Q: A glutamate sits beside a hydrophobic patch on the helices of our target, a STAS domain-containing protein. How does the starting nanobody meet it?

Target: MTKVHSEHVDIVVSGTIKTIANAQTIKEAIRKTHEQHPDTIINLIIKDSFIITSSVIGYVIKSIEMDKIALHVNVGSEELYEMLEDMNLIDVMNVRKAYRCAKA

Starting nanobody: QVQLQESGGGLVQPGGSLRLSCAASGFTLSELLMYWVRQAPEKGLEWVSVIILILDQAYYADSVKGRFTVSRDNAKNTLYLQMNSLKPEDAAQYYCAKKDWAGGRVVGLVRGQGTQVTVSS

The two are predicted to dock like this:
Amino acid sequence: MTKVHSEHVDIVVSGTIKTIANAQTIKEAIRKTHEQHPDTIINLIIKDSFIITSSVIGYVIKSIEMDKIALHVNVGSEELYEMLEDMNLIDVMNVRKAYRCAKA
Amino acid sequence: QVQLQESGGGLVQPGGSLRLSCAASGFTLSELLMYWVRQAPEKGLEWVSVIILILDQAYYADSVKGRFTVSRDNAKNTLYLQMNSLKPEDAAQYYCAKKDWAGGRVVGLVRGQGTQVTVSS
């Protein structure tokens, strides 16, 4: 019998990612979520930040490449997306643009 | 033509040190990711380290963290793995590698012939 896992888990990050504490919180969220849901896709949703620390970038890549975590990154900021694209990180970090409703 | 050549393996005592070299030709060490991997007899391939060249960062498997360190010399187009406090479980054929990407997916792996590390115990 074939069992299909179609569920995903979202980790939503609001505000600016710039401090060691911000980075540590994100890393711990990924780690704990994977422990609880090892067969489920984790979506890291970066709603607002126009920047990201290199330690978060590195941890995402390590999570995908070494820990084999099914992790996707959804980016709400065009500036952040363009920065990751300029660094050639879109493919290796599984980055995509988030769909957003228009806001006033 | 992309080629990788590992060297610097050998026989060491437990607790000893070795420095492996990965000489690259046909490209510069400006690729996004490089890897150190190892394979012991009758075991699968174990990822040892990922090196994120554009960020000048490296991450390590828990089994080697604190003992192994990656560095590079861009003038020599060479990546290094410094291995300290070697244990019998570190004995393996060691490779440096890069992935080939197309359309957002991995289409291949480029690695050299490897270099043997033996830890006498």
């Amino acid at each position: 019998m074939t069992k299909v896992h179609s569920e995903h888990v979202d980790i939503v990050v609001s505000g600016t990612i710039k401090t060691i504490a911000n980075a540590q919180t994100i890393k711990e969220a990924i780690r704990k979520t994977h422990e609880q849901h090892p067969d489920t896709i984790i979506n890291l949703i970066i709603k607002d930040s126009f920047i990201i620390t290199s330690s978060v970038i590195g941890y995402v890549i390590k999570s995908i490449e070494m820990d084999k975590i099914a992790l996707h990154v959804n980016v709400g900021s065009e500036e952040l997306y363009e920065m990751l694209e300029d660094m050639n990180l879109i493919d290796v970090m599984n980055v995509r643009k988030a769909y957003r409703c228009a806001k006033a | 033509q992309v080629q990788l050549q590992e060297s610097g393996g050998g026989l060491v005592q437990p607790g000893g040190s070795l420095r492996l070299s990965c000489a690259a030709s046909g490209f510069t060490l400006s690729e996004l990711l490089m890897y150190w991997v190892r394979q012991a007899p009758e075991k699968g391939l174990e990822w040892v380290s990922v090196i994120i060249l554009i960020l000048d960062q490296a991450y390590y498997a828990d089994s080697v963290k604190g003992r192994f360190t990656v560095s590079r010399d861009n003038a020599k187009n060479t990546l290094y793995l410094q291995m300290n406090s070697l244990k019998p479980e570190d004995a393996a054929q060691y490779y440096c590698a890069k992935k080939d990407w197309a359309g957002g997916r991995v289409v291949g792996l480029v690695r050299g012939q490897g270099t043997q590390v033996t830890v006498s115990s």

A: All structures and binding effects here are predictions, not experimental findings. Numbering runs sequentially along each chain, without an antibody scheme. That glutamate, target E65, forms a salt bridge with binder K99 and a hydrogen bond with binder Y35. Nonpolar side chains from the three binding loops, CDR1 to CDR3, cover target I57, I61, M66, M87, L89 and V92. Each design is compared with the baseline, the best so far.

Q: Does binding survive L55H, in CDR2, intact?

A: No, it is predicted to weaken sharply. Leucine rests against target I57, whereas the histidine design has no reliable placement. A polar ring probably suits that hydrophobic neighbour poorly.

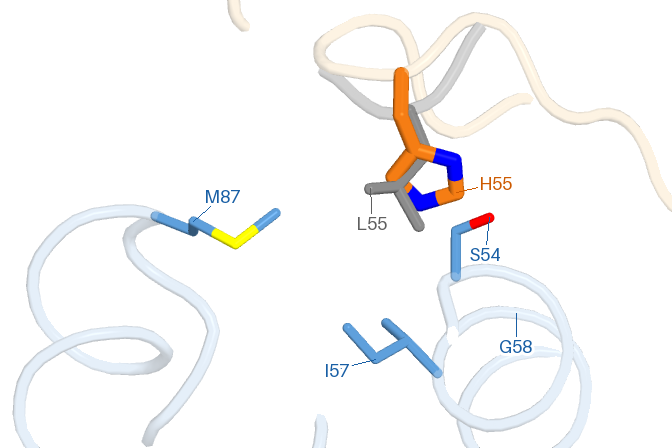
L55H overlaid on the baseline pose, with the old side chain gray, the new orange, and target S54, I57, G58 and M87 blue. Only one of the repeated predictions is pictured each time, with dashes for its possible hydrogen bonds; a bond that most other predictions lack is treated as absent in the text.

Q: How does I52Y, also in CDR2, change affinity?

A: It probably lowers it greatly. Isoleucine lies against target G58 and I61, and no convincing complex emerges with tyrosine. There may be too little room for a ring beside the helix.

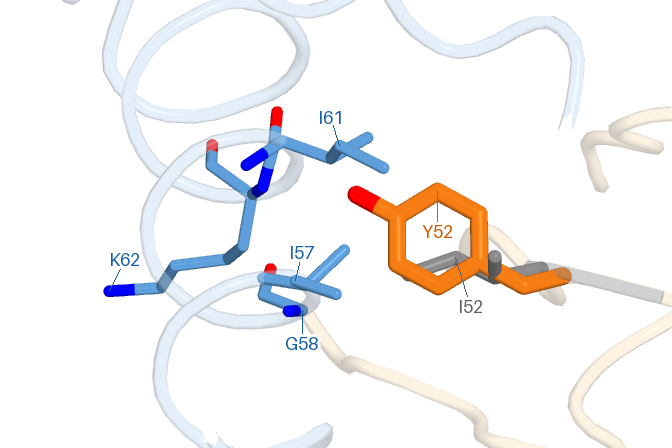
I52Y overlaid on the baseline pose, with target I57, G58, I61 and K62.

Q: Is complex formation favoured or disfavoured by Q57Y in CDR2?

A: Strongly disfavoured, in the prediction. Glutamine hydrogen-bonds to the backbone of target S54. Tyrosine leaves the pose uncertain, perhaps because its rigid ring cannot reproduce that geometry.

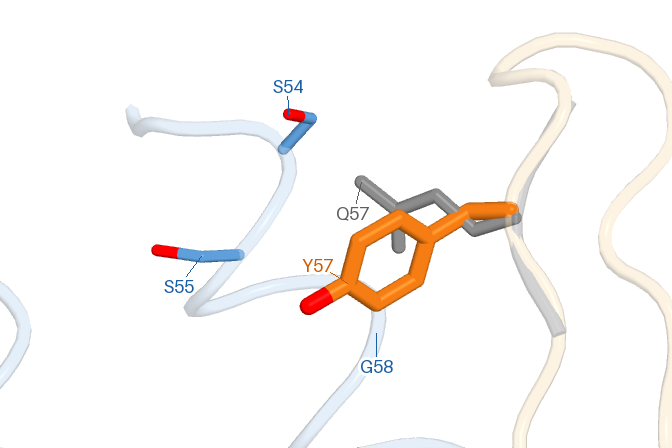
Q57Y beside target S54, S55 and G58.

Q: Does Y59E in CDR2 raise, lower or preserve binding?

A: It raises predicted binding and becomes the baseline. Both side chains touch target G58 and K62. Elsewhere, binder D62 gains a salt bridge to target K62 and binder V50 reaches target I61, while binder I52 loses target G58. The benefit may come from these surrounding shifts.

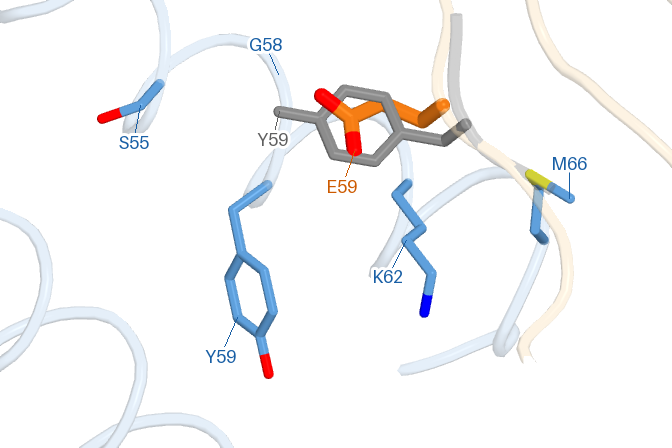
Y59E with target G58, Y59, K62 and M66.

Q: Would I52F bind better or worse than this baseline?

A: Much worse, as modelled. Isoleucine contacts target I61, but the phenylalanine design cannot be placed with confidence. Since tyrosine fares similarly, aromatic bulk seems a likelier problem than the hydroxyl.

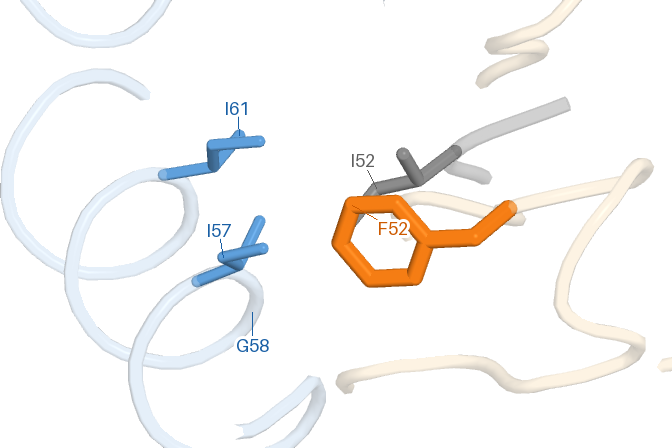
I52F near target I57, G58 and I61.

Q: Does I52V sacrifice binding strength?

A: No, predicted strength is about the same. Valine keeps the contact with target I61, although binder Q57 loses its hydrogen bond. A smaller branched residue appears to fit, but the baseline keeps isoleucine.

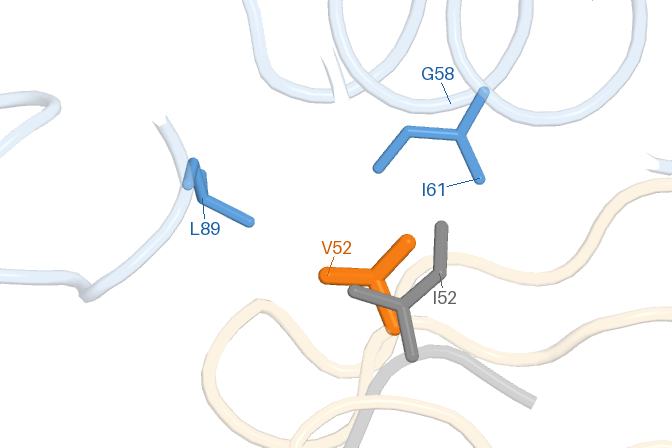
I52V with target G58, I61 and L89.

Q: Does binding survive L33V/I54V, in CDR1 and CDR2, intact?

A: Yes, it is predicted to improve, and both substitutions carry forward. Binder position 33 gives up target I61 but keeps V92, while binder position 54 stays on target M87. Smaller side chains may seat more easily, though neither substitution can be credited alone.

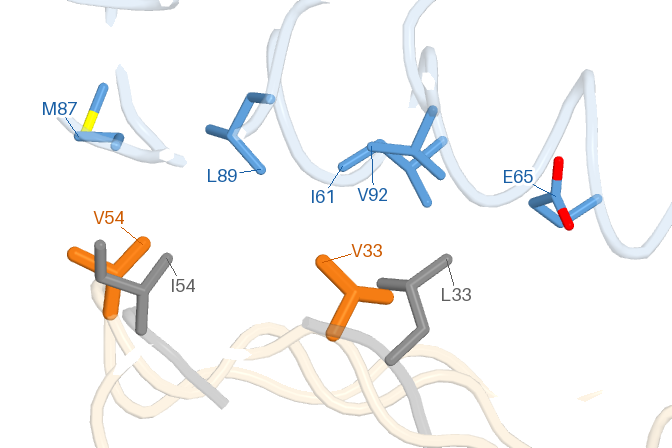
L33V/I54V among target I61, E65, M87, L89 and V92.

Q: How does the reversal E59Y change affinity?

A: It probably raises it, so tyrosine returns to the baseline. Contacts with target G58 and K62 persist. Binder D62 loses its salt bridge, while binder V50 and V54 gain target E65 and L89, respectively. Both directions of this swap have now helped, so the preference may depend on the new valines; the contacts do not settle it.

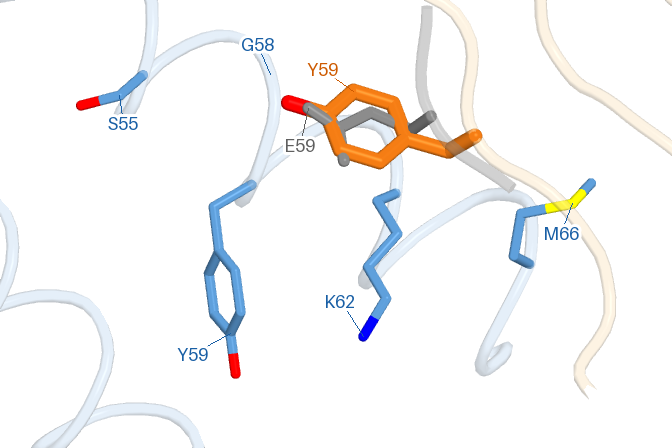
E59Y with target G58, Y59, K62 and M66.

Q: Is complex formation favoured or disfavoured by E31K in CDR1?

A: Favoured, by prediction, and lysine joins the baseline. Glutamate only grazes target M87 and N88; lysine does likewise and also brushes D86. Replacing a negative charge with a positive one near that aspartate plausibly helps without close packing.

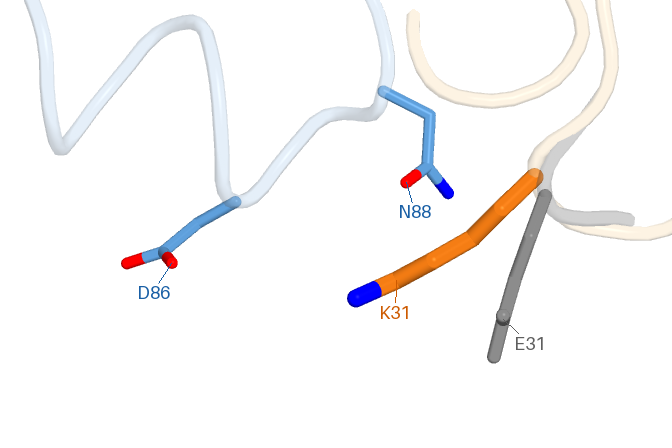
E31K near target D86 and N88.

Q: Does L55N raise, lower or preserve binding?

A: It lowers predicted binding severely. Leucine now lies against target S54 and I57, and asparagine yields no dependable pose. Together with histidine, this suggests the position needs a nonpolar side chain.

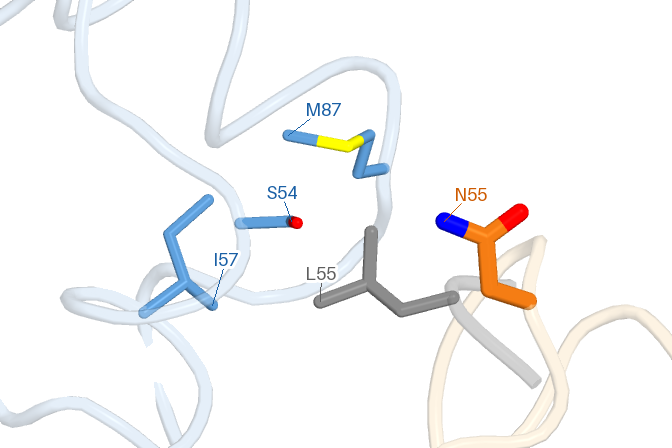
L55N overlaid on the baseline pose, with target S54, I57 and M87.

Q: Would W101Y/A102R, in CDR3, bind better or worse than the baseline?

A: Neither; computed binding is about the same, and the baseline stands. Tryptophan covers target D91 and V92, while tyrosine retains only D91. Binder position 102 makes no lasting contact as either alanine or arginine.

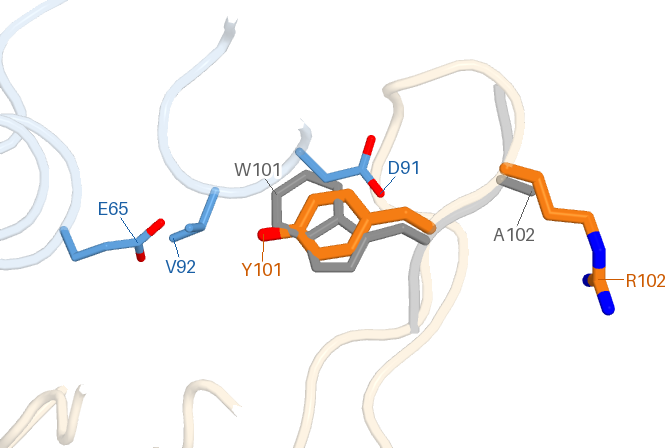
W101Y/A102R with target E65, D91 and V92.

Q: Does Q57I/R105E sacrifice binding strength?

A: Yes, predicted strength falls. Isoleucine touches target S54 but cannot make glutamine's hydrogen bond, and binder V50 loses target E65. Binder position 105, in CDR3, has no stable contact before or after. The missing bond is a plausible cause, but the charge reversal could also contribute.

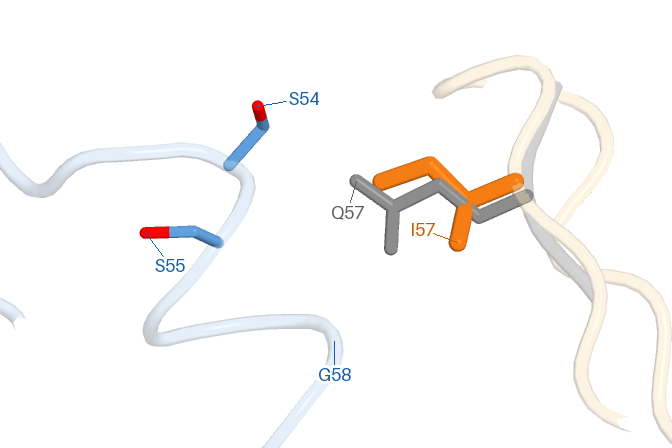
Q57I beside target S54, S55 and G58.

Q: Does binding survive K31D/Q57I intact?

A: No, it is expected to weaken greatly, with no trustworthy pose. The pair removes both the lysine near target D86 and the glutamine bonded to target S54. Repulsion between aspartates would fit the E31K result, but this design does not isolate it.

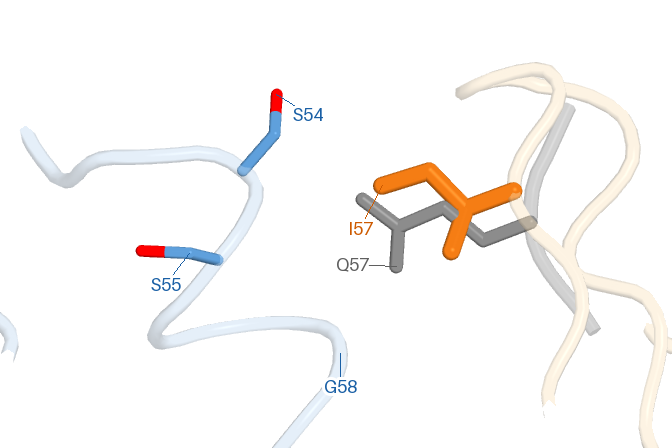
Q57I with target S54, S55 and G58.

Q: How does W101L change affinity?

A: It probably lowers it greatly. Leucine keeps target D91 and loses V92, while the backbone of binder K31 gains a hydrogen bond to target N88. Tyrosine also loses V92, yet is tolerated alongside A102R, so that loss alone is an incomplete explanation. A broad aromatic face may be what matters.

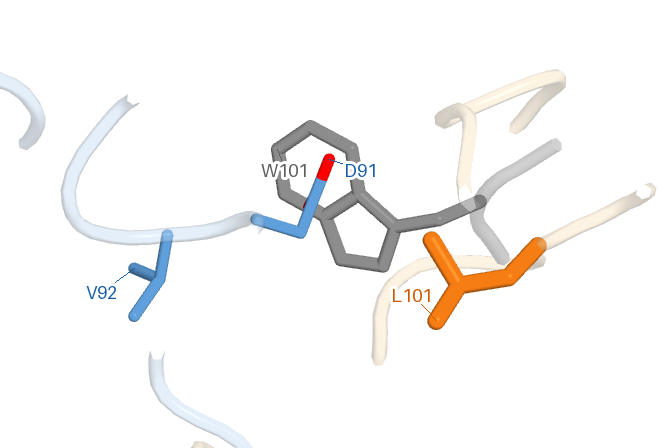
W101L beside target D91 and V92.

Q: Is complex formation favoured or disfavoured by K31L/Y35F, both in CDR1?

A: Disfavoured, as modelled. Leucine skims target M87 and N88 but no longer D86. Phenylalanine lies against target E65, as the baseline's tyrosine does, and binder L55 gains target M87. The cost could come from losing the positive charge, the hydroxyl or both.

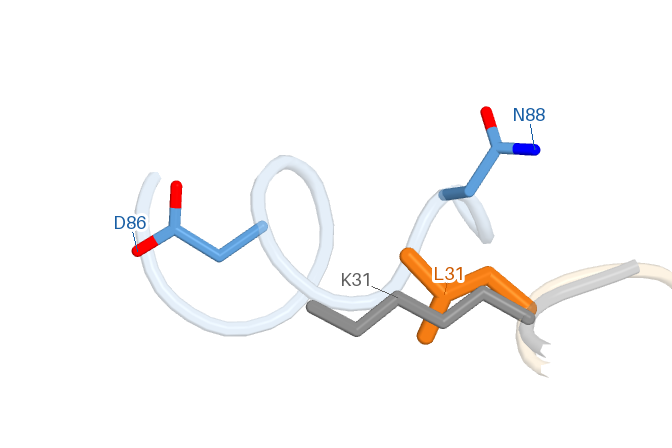
K31L near target D86 and N88.

Q: Does V50N in CDR2 raise, lower or preserve binding?

A: It lowers computed binding steeply. Valine nestles against target I61, E65 and M66, whereas the asparagine design has no clear binding arrangement. Burying an amide beside isoleucine and methionine probably costs hydrogen bonds to water without replacing them.

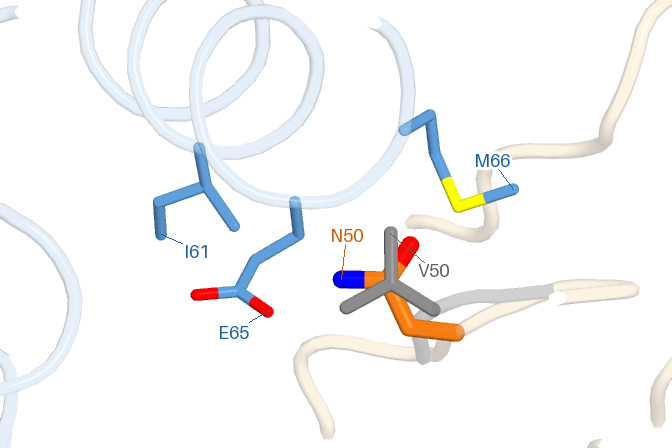
V50N overlaid on the baseline pose, with target I61, E65 and M66.

Q: Would Y35H/V54L bind better or worse than the baseline?

A: Far worse, by prediction. Histidine still touches target E65, leucine keeps target M87 but loses L89, and binder V33 gains target I61. The smaller, more polar ring or leucine's different shape could be responsible; their effects cannot be separated.

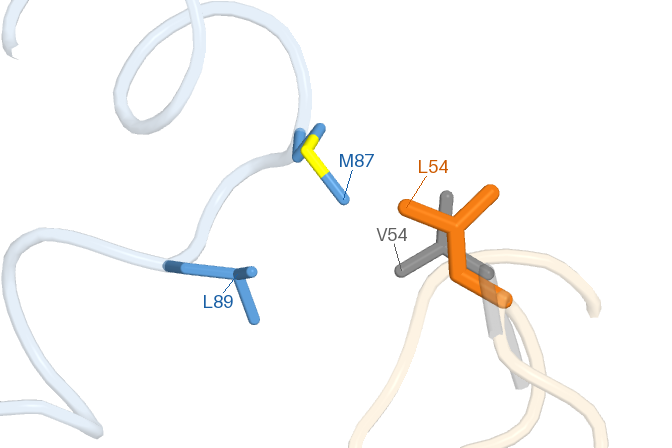
V54L beside target M87 and L89.

Q: Which design is best overall?

A: The one carrying E31K/L33V/I54V, with tyrosine restored at binder position 59. It is predicted to bind far better than the start, with a confidently modelled interface.

Its sequence: QVQLQESGGGLVQPGGSLRLSCAASGFTLSKLVMYWVRQAPEKGLEWVSVIILVLDQAYYADSVKGRFTVSRDNAKNTLYLQMNSLKPEDAAQYYCAKKDWAGGRVVGLVRGQGTQVTVSS

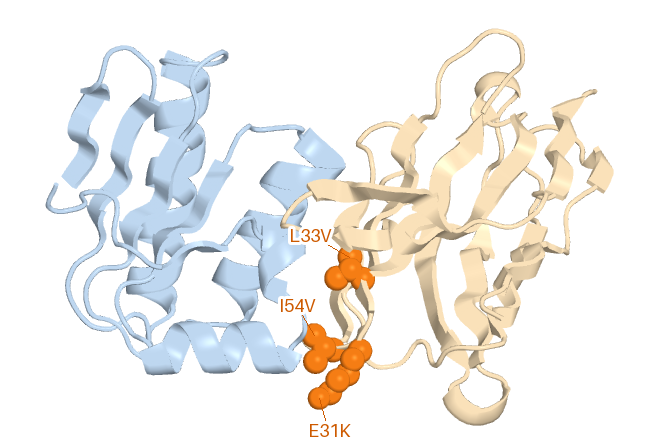
The whole final complex, with the target pale blue, the binder pale orange and the E31K/L33V/I54V side chains as orange spheres.

Q: What does this target want from a binder?

A: The predictions favour an aliphatic core: binder V50 and I52 on target I61, binder L55 on target I57, and the binder pair V33 and V54 over target V92, M87 and L89. Around it, binder Q57 bonds to the backbone of target S54, and binder Y35 and K99 meet target E65, though K99 is never varied.

They also favour an aromatic residue at binder position 101, against target D91, and lysine at 31, near target D86. Binder position 59 takes tyrosine or glutamate, apparently depending on context, with tyrosine preferred alongside the valine pair. On the binder, they argue against aromatic rings at 52, polar residues at 50 or 55, an acid at 31, leucine at 101 and giving up the glutamine at 57.